The target is a DUF952 domain-containing protein.

Target sequence: MSIILHIARRQDWEASVPYGYYEPDSLDTDGFIHCSTIGQTVDIANQFYANQQDLVLLCIDKYQTEAEVKYEVPACAGDEWAGSLFPRIYGPLNLSAVVLVVEFVPGEDGMFKLPAEIGWLIASLN

Starting minibinder sequence: QEEEALEKFSKYDMPNLFSFLLRERFPGIDNKEASDVNEEFKKELKKIKDPKEKKALMMRFLEDYKEKYKKKQ

All structures and binding effects described here are computed predictions, not measurements.

## Trial 1: L17→M

In this model, L17→M appears to leave the binder about as good at binding the target. In helix 2 of the starting design, our first reference, leucine only grazes the target's V99, L100, W120 and L121. Methionine rests against V99 and W120, and its backbone hydrogen-bonds to that of V99. The site seems to tolerate either hydrophobic side chain, and the reference keeps L17.

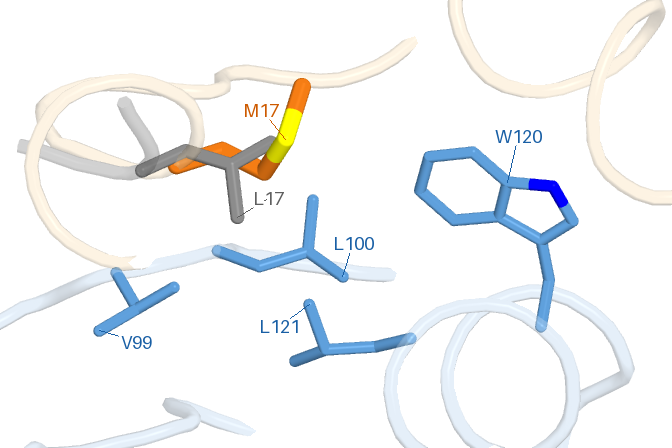
L17→M beside target V99, L100, W120 and L121, with the old side chain in gray, the new one in orange and target residues in blue. Each close-up shows one of several predicted models, with close polar atoms joined by dashes; only those that persist from model to model count as bonds in the text.

## Trial 2: K8→G, N16→Y, F20→M, L21→Q

In silico, affinity with K8→G, N16→Y, F20→M and L21→Q falls far below the reference, and no reliable bound arrangement emerges. In the reference, N16 hydrogen-bonds to the target backbone at L95 and V98, while F20 sits among the target's I3, D61, V99, L121 and L125. K8 and L21 make only glancing contact. Disturbing the polar anchor and the aromatic one together probably explains the loss.

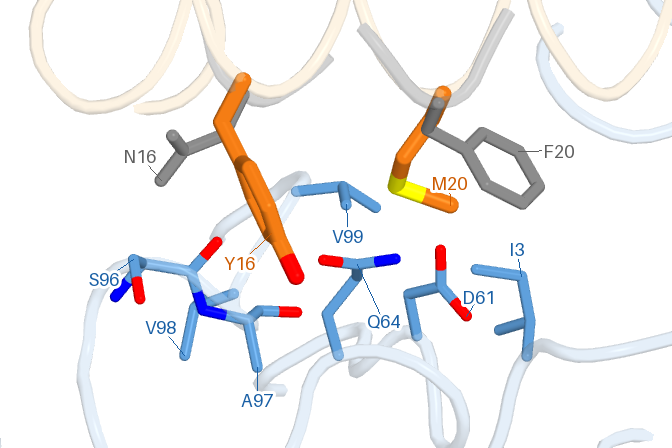
N16→Y and F20→M laid onto the reference pose, near target I3, D61, S96, V98 and V99.

## Trial 3: F9→L, Y12→R, F20→Y

In the variant carrying F9→L, Y12→R and F20→Y, the predicted interaction is weakened, and its placement on the target is uncertain. Leucine shrinks the helix 1 side chain that meets the target's L100, E117 and W120, whereas Y12 has no stable contact to lose. Tyrosine at 20 would bring a hydroxyl into mostly nonpolar surroundings. Any of the substitutions could contribute, and none is kept.

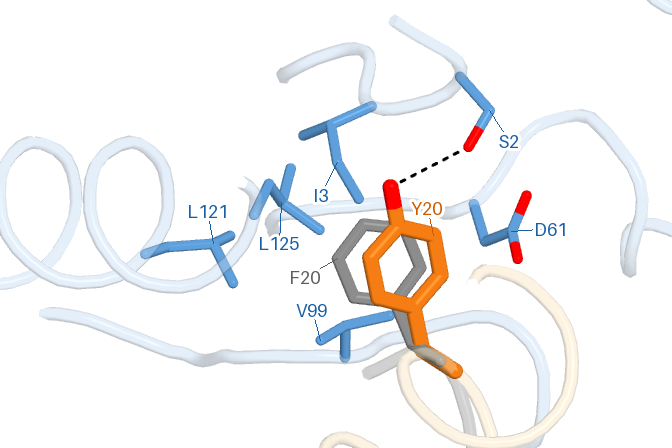
F20→Y with target S2, I3, D61, V99, L121 and L125.

## Trial 4: L21→F

L21→F in the binder is expected to leave affinity essentially intact. Leucine brushes the target's helical W120, L121, S124 and L125, and the larger ring makes fuller contact with them. Binder Y12 and D13 also gain contacts along target residues 101–103. These additions bring no clear benefit, so the reference stands.

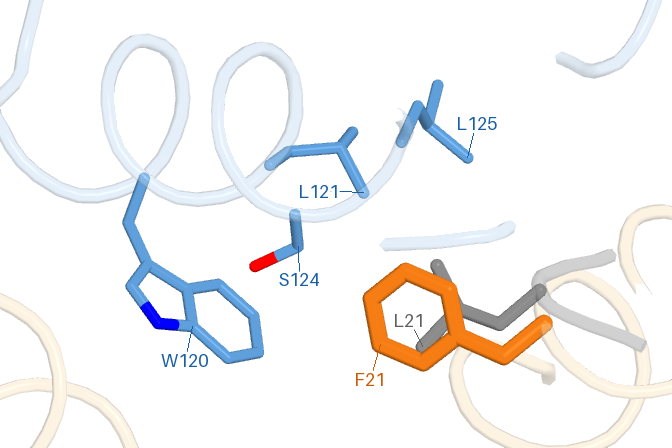
L21→F with target W120, L121, S124 and L125.

## Trial 5: F9→M, M14→T, K55→F

If F9→M, M14→T and K55→F are engineered into this binder, the target is predicted to find it a tighter partner. Methionine at 9 preserves the contacts with target L100, E117 and W120, so a ring seems unnecessary there. In the binder's loop, T14 reaches target L100 where M14 had no lasting contact. Position 55, in helix 4, has no steady partner before or after. The gain belongs to the set, which becomes the reference.

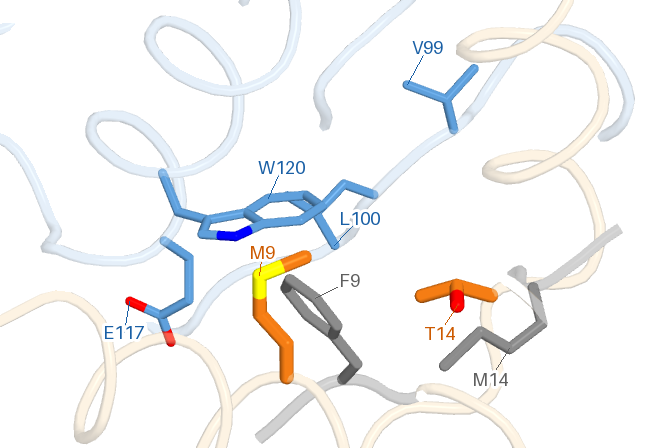
F9→M and M14→T with target V99, L100, E117 and W120.

## Trial 6: A5→M, K8→R

In this model, A5→M with K8→R appears to make the binder better at binding the target. Both lie in helix 1. Methionine offers more nonpolar surface to the target's A116 and W120, which alanine already touches. Lysine merely lies against target E117, while arginine forms a salt bridge with it and also reaches A116. Either could supply the gain, and both carry forward.

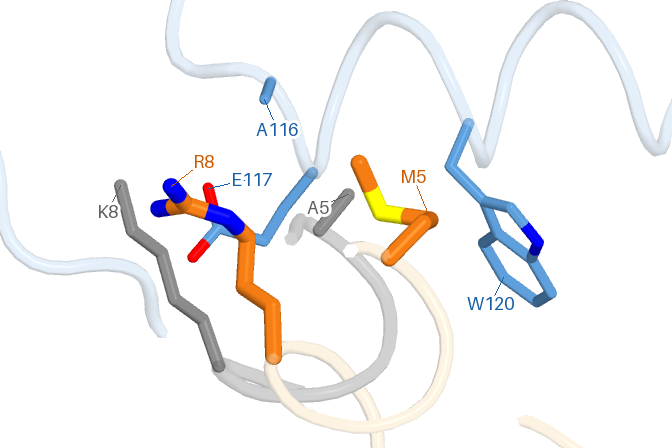
A5→M and K8→R with target A116, E117 and W120.

## Trial 7: L17→Y, F20→T, R23→H

In silico, the L17→Y, F20→T and R23→H variant's affinity declines sharply, with no dependable docking position. Tyrosine may crowd the space L17 occupies against target V99, L100 and W120, and threonine is probably too small and polar to replace the F20 ring. R23, which only skims target Q64, seems a less likely cause. The reference is unchanged.

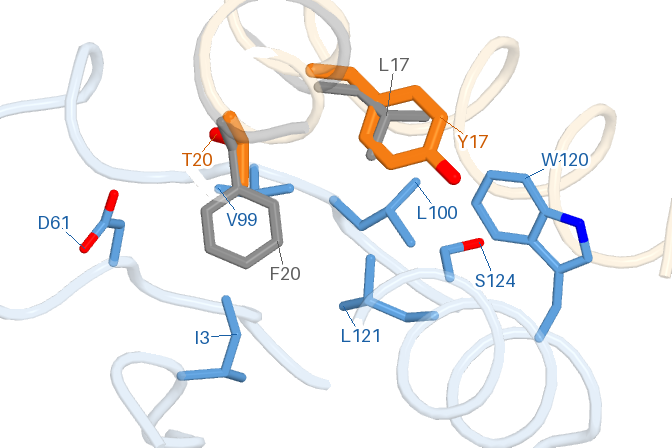
F20→T and L17→Y laid onto the reference pose, near target I3, D61, V99, L100, W120 and L121.

## Trial 8: N16→L, F20→W, F55→I

With N16→L, F20→W and F55→I, the modelled interaction is greatly weakened. Tryptophan retains phenylalanine's partners, reaches target M1 and hydrogen-bonds to target S2. Isoleucine preserves the contact that F55 by now makes with target W120. Leucine at 16 touches target V99 but cannot reproduce asparagine's hydrogen bonds to the backbone of L95 and V98. That is the most visible loss, although the tryptophan could also fit poorly. The set is dropped.

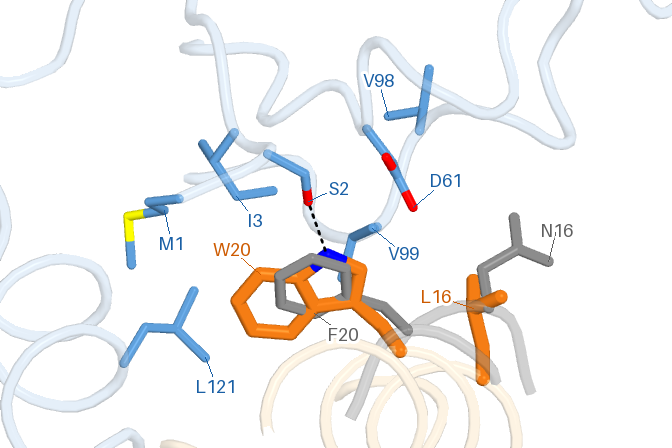
F20→W and N16→L with target M1, S2, I3, D61, V98, V99 and L121.

## Trial 9: D13→M

D13→M in the binder is expected to raise affinity and enters the reference. Neither side chain at this loop position steadily touches the target. Nearby, binder M5 gains contact with target E117, and binder K11 forms a salt bridge with target E103 while approaching the like-charged R10. Binder Y12 loses its hydrogen bond to E117. These mixed shifts do not explain the gain, which may be indirect.

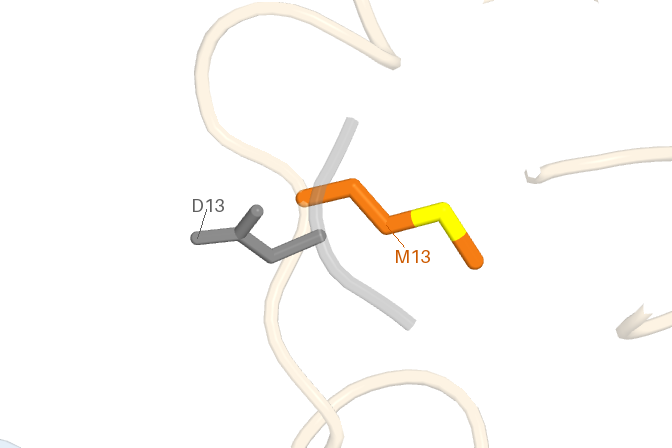
D13→M, with no target residue close enough to be drawn.

## Trial 10: L6→E, F20→E

If L6→E and F20→E are introduced, the target is predicted to find the binder a far looser partner, bound in a different pose. Position 6 loses only a faint contact with target W120. Position 20 loses its whole site and just grazes target M1. A carboxylate among hydrophobic residues and beside target D61 is the likely problem, and the reference stays.

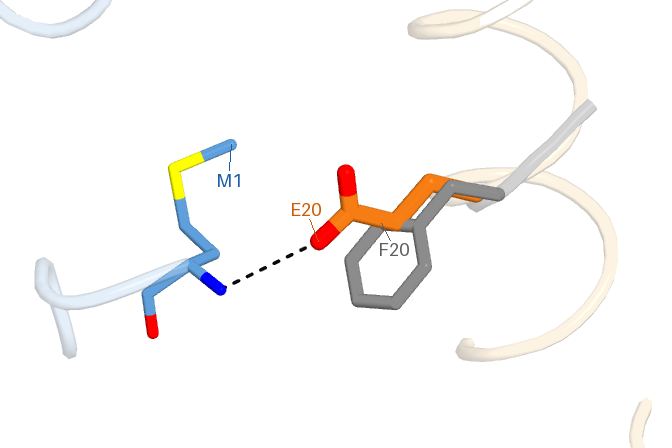
F20→E near target M1, with the old binder laid onto the new pose.

## Trial 11: Y12→S

In this model, Y12→S appears to improve binding. Tyrosine, at the end of helix 1, lies against target V101 and E103 and hydrogen-bonds to target R10. Serine instead pairs backbone to backbone with V101, touches V102 and hydrogen-bonds to E117. Binder T14 also gains a hydrogen bond to the backbone of target V98. The smaller residue plausibly lets this segment settle against the target's strand, and S12 joins the reference.

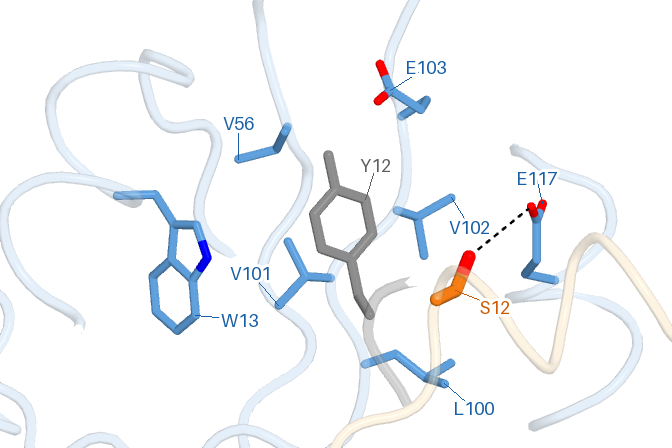
Y12→S with target L100, V101, V102, E103 and E117.

## Trial 12: N16→H, F55→L, M58→K

In silico, N16→H, F55→L and M58→K together lower affinity greatly. Histidine still touches target S96 but loses asparagine's hydrogen bonds to the backbone of L95, S96 and V98, suggesting that polarity without the proper geometry is insufficient. In helix 4, L55 hardly reaches target W120, and K58 gives up methionine's slight contact with it. Both regions may contribute, and the variant is set aside.

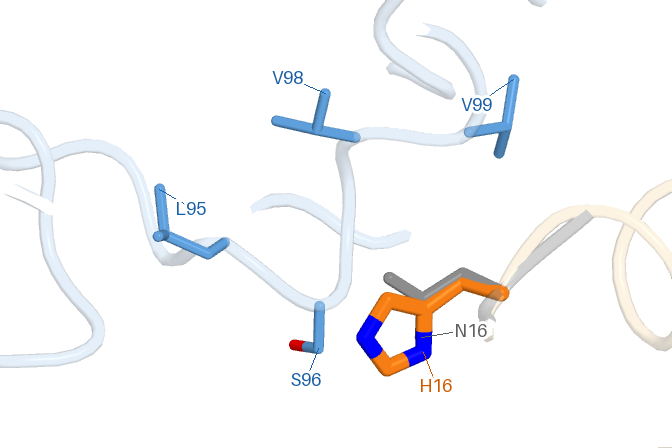
N16→H with target L95, S96, V98 and V99.

## Trial 13: M5→A, R8→K, S12→Y

In the M5→A, R8→K and S12→Y variant, the computed interaction is much weaker. Restoring these starting residues costs position 5 its contacts with target E117 and W120, and position 8 its salt bridge. Tyrosine hydrogen-bonds to target E103 but forfeits serine's bonds to V101 and E117, and binder T14 loses its hydrogen bonds to target V98 and V99. This agrees with trials 6 and 11, and the reference holds.

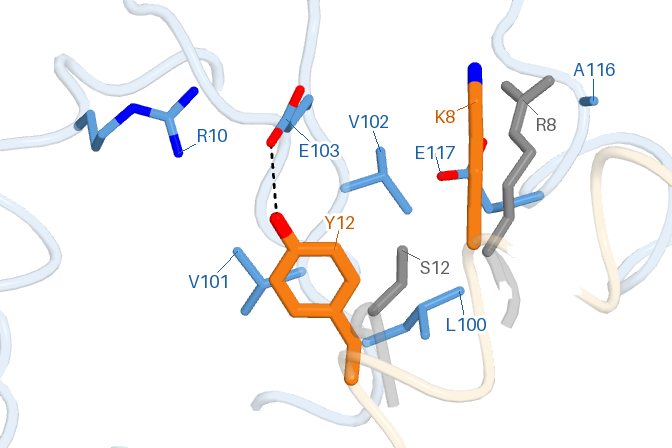
S12→Y and R8→K with target V101, V102, E103, A116 and E117.

## Trial 14: L17→E, F55→W

L17→E with F55→W is expected to lower affinity drastically, and the complex cannot be placed with confidence. L17 lies against the target's V99 and L100, where a charge would probably be costly to bury. A bulkier ring at 55 might also fit poorly against target W120. Neither is adopted.

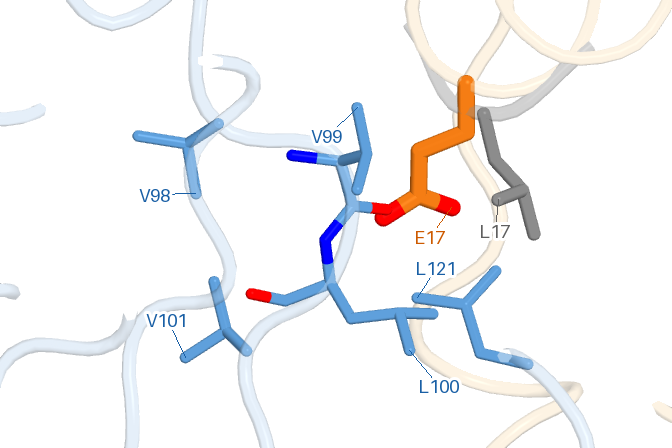
L17→E laid onto the reference pose, near target V98, V99, L100, V101 and L121.

## Trial 15: L17→E, F20→T

If L17→E is paired with F20→T, the target is predicted to find the binder a much looser partner, without a well-defined pose. These residues lie a helical turn apart and both cover target V99. Making both polar presumably dismantles the hydrophobic face of helix 2, so the reference remains.

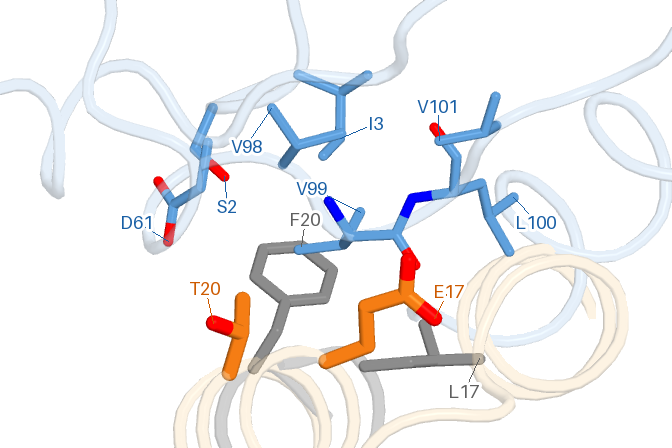
F20→T and L17→E laid onto the reference pose, near target I3, D61, V99 and L100.

## Trial 16: L17→E, F20→L

In this model, L17→E with F20→L appears to leave the binder far worse at binding, again with no trustworthy pose. Leucine keeps position 20 nonpolar, though it may not span target I3, V99 and L125 as the ring does. The glutamate shared with trials 14 and 15 could suffice to explain the loss, so this says little about leucine itself. Both are discarded.

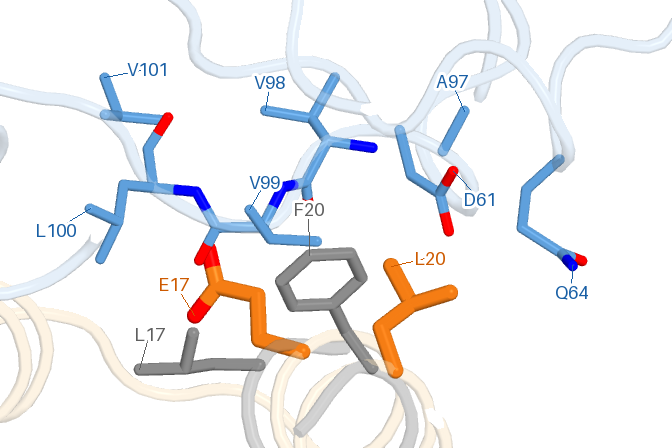
F20→L and L17→E laid onto the reference pose, near target D61, V98, V99 and L100.

## Trial 17: S10→G, L21→F, L45→F, M58→F

In silico, the S10→G, L21→F, L45→F and M58→F variant's affinity improves over the reference. F21 extends leucine's contact with target W120 to L121, S124 and L125, and F58 meets W120 more fully than methionine does. Positions 10 and 45 have no stable target contact in either form. Better enclosure of W120 is a plausible reason, but L21→F alone is about neutral in trial 4, so it may need its companions or the intervening substitutions. All four carry forward.

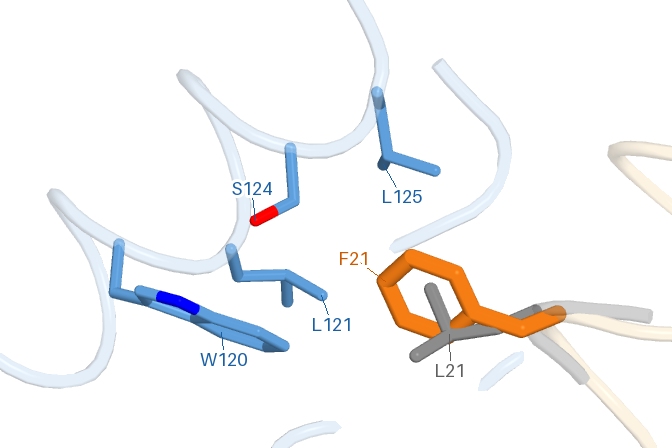
L21→F with target W120, L121, S124 and L125.

## Trial 18: F18→L, M59→E, K66→R

With F18→L, M59→E and K66→R, the predicted interaction is roughly preserved. Position 18 in helix 2 and positions 59 and 66 in helix 4 have no sustained target contact before or after, which probably explains why even a new charge is tolerated. The reference is retained.

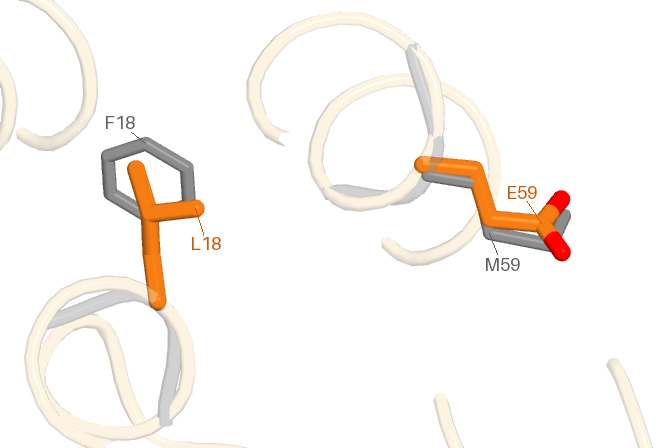
F18→L and M59→E, with no target residue close enough to be drawn.

## The resulting design

The best design comes from trial 17. It has a confidently modelled interface and is predicted to bind far better than the start. It carries A5→M, K8→R, F9→M, S10→G, Y12→S, D13→M, M14→T, L21→F, L45→F, K55→F and M58→F.

Final sequence: QEEEMLERMGKSMTPNLFSFFLRERFPGIDNKEASDVNEEFKKEFKKIKDPKEKFALFMRFLEDYKEKYKKKQ

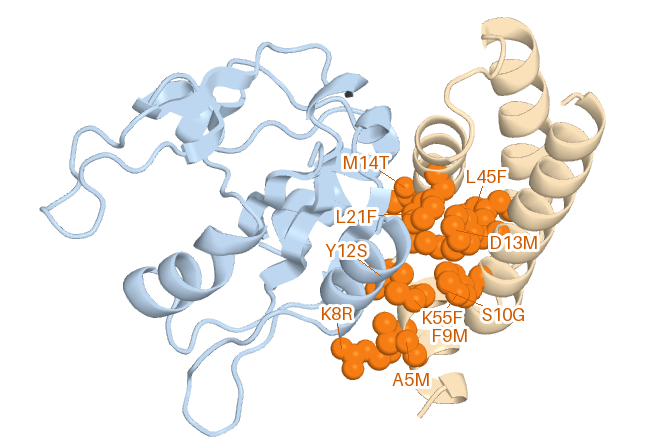
The whole final complex, with the target in pale blue, the binder in pale orange and side chains that differ from the start as orange spheres.

## What the target wants

The predictions favor a hydrophobic face on binder helix 2, with phenylalanine at 20 against target I3, V99 and L125, and leucine or methionine at 17 over V99. Beside these, they favor asparagine at 16 for its hydrogen bonds to the target backbone. Every variant replacing N16 or F20 fares worse, although neither is ever changed alone.

Along the target's V98–V102 stretch, the preference is for small polar residues that allow backbone pairing, as binder S12 and T14 do. Methionine is favored over aspartate at 13, for unclear reasons. Around target W120, the best design places nonpolar side chains: M5, M9, F21, F55 and F58. Salt bridges complete the interface, from binder R8 to target E117 and from binder R23 to target D61.

The predictions argue against charged or small polar residues at 17 and 20, against giving up the hydrogen bonds of N16, and against tyrosine at 12. Added contacts alone do not ensure higher predicted affinity.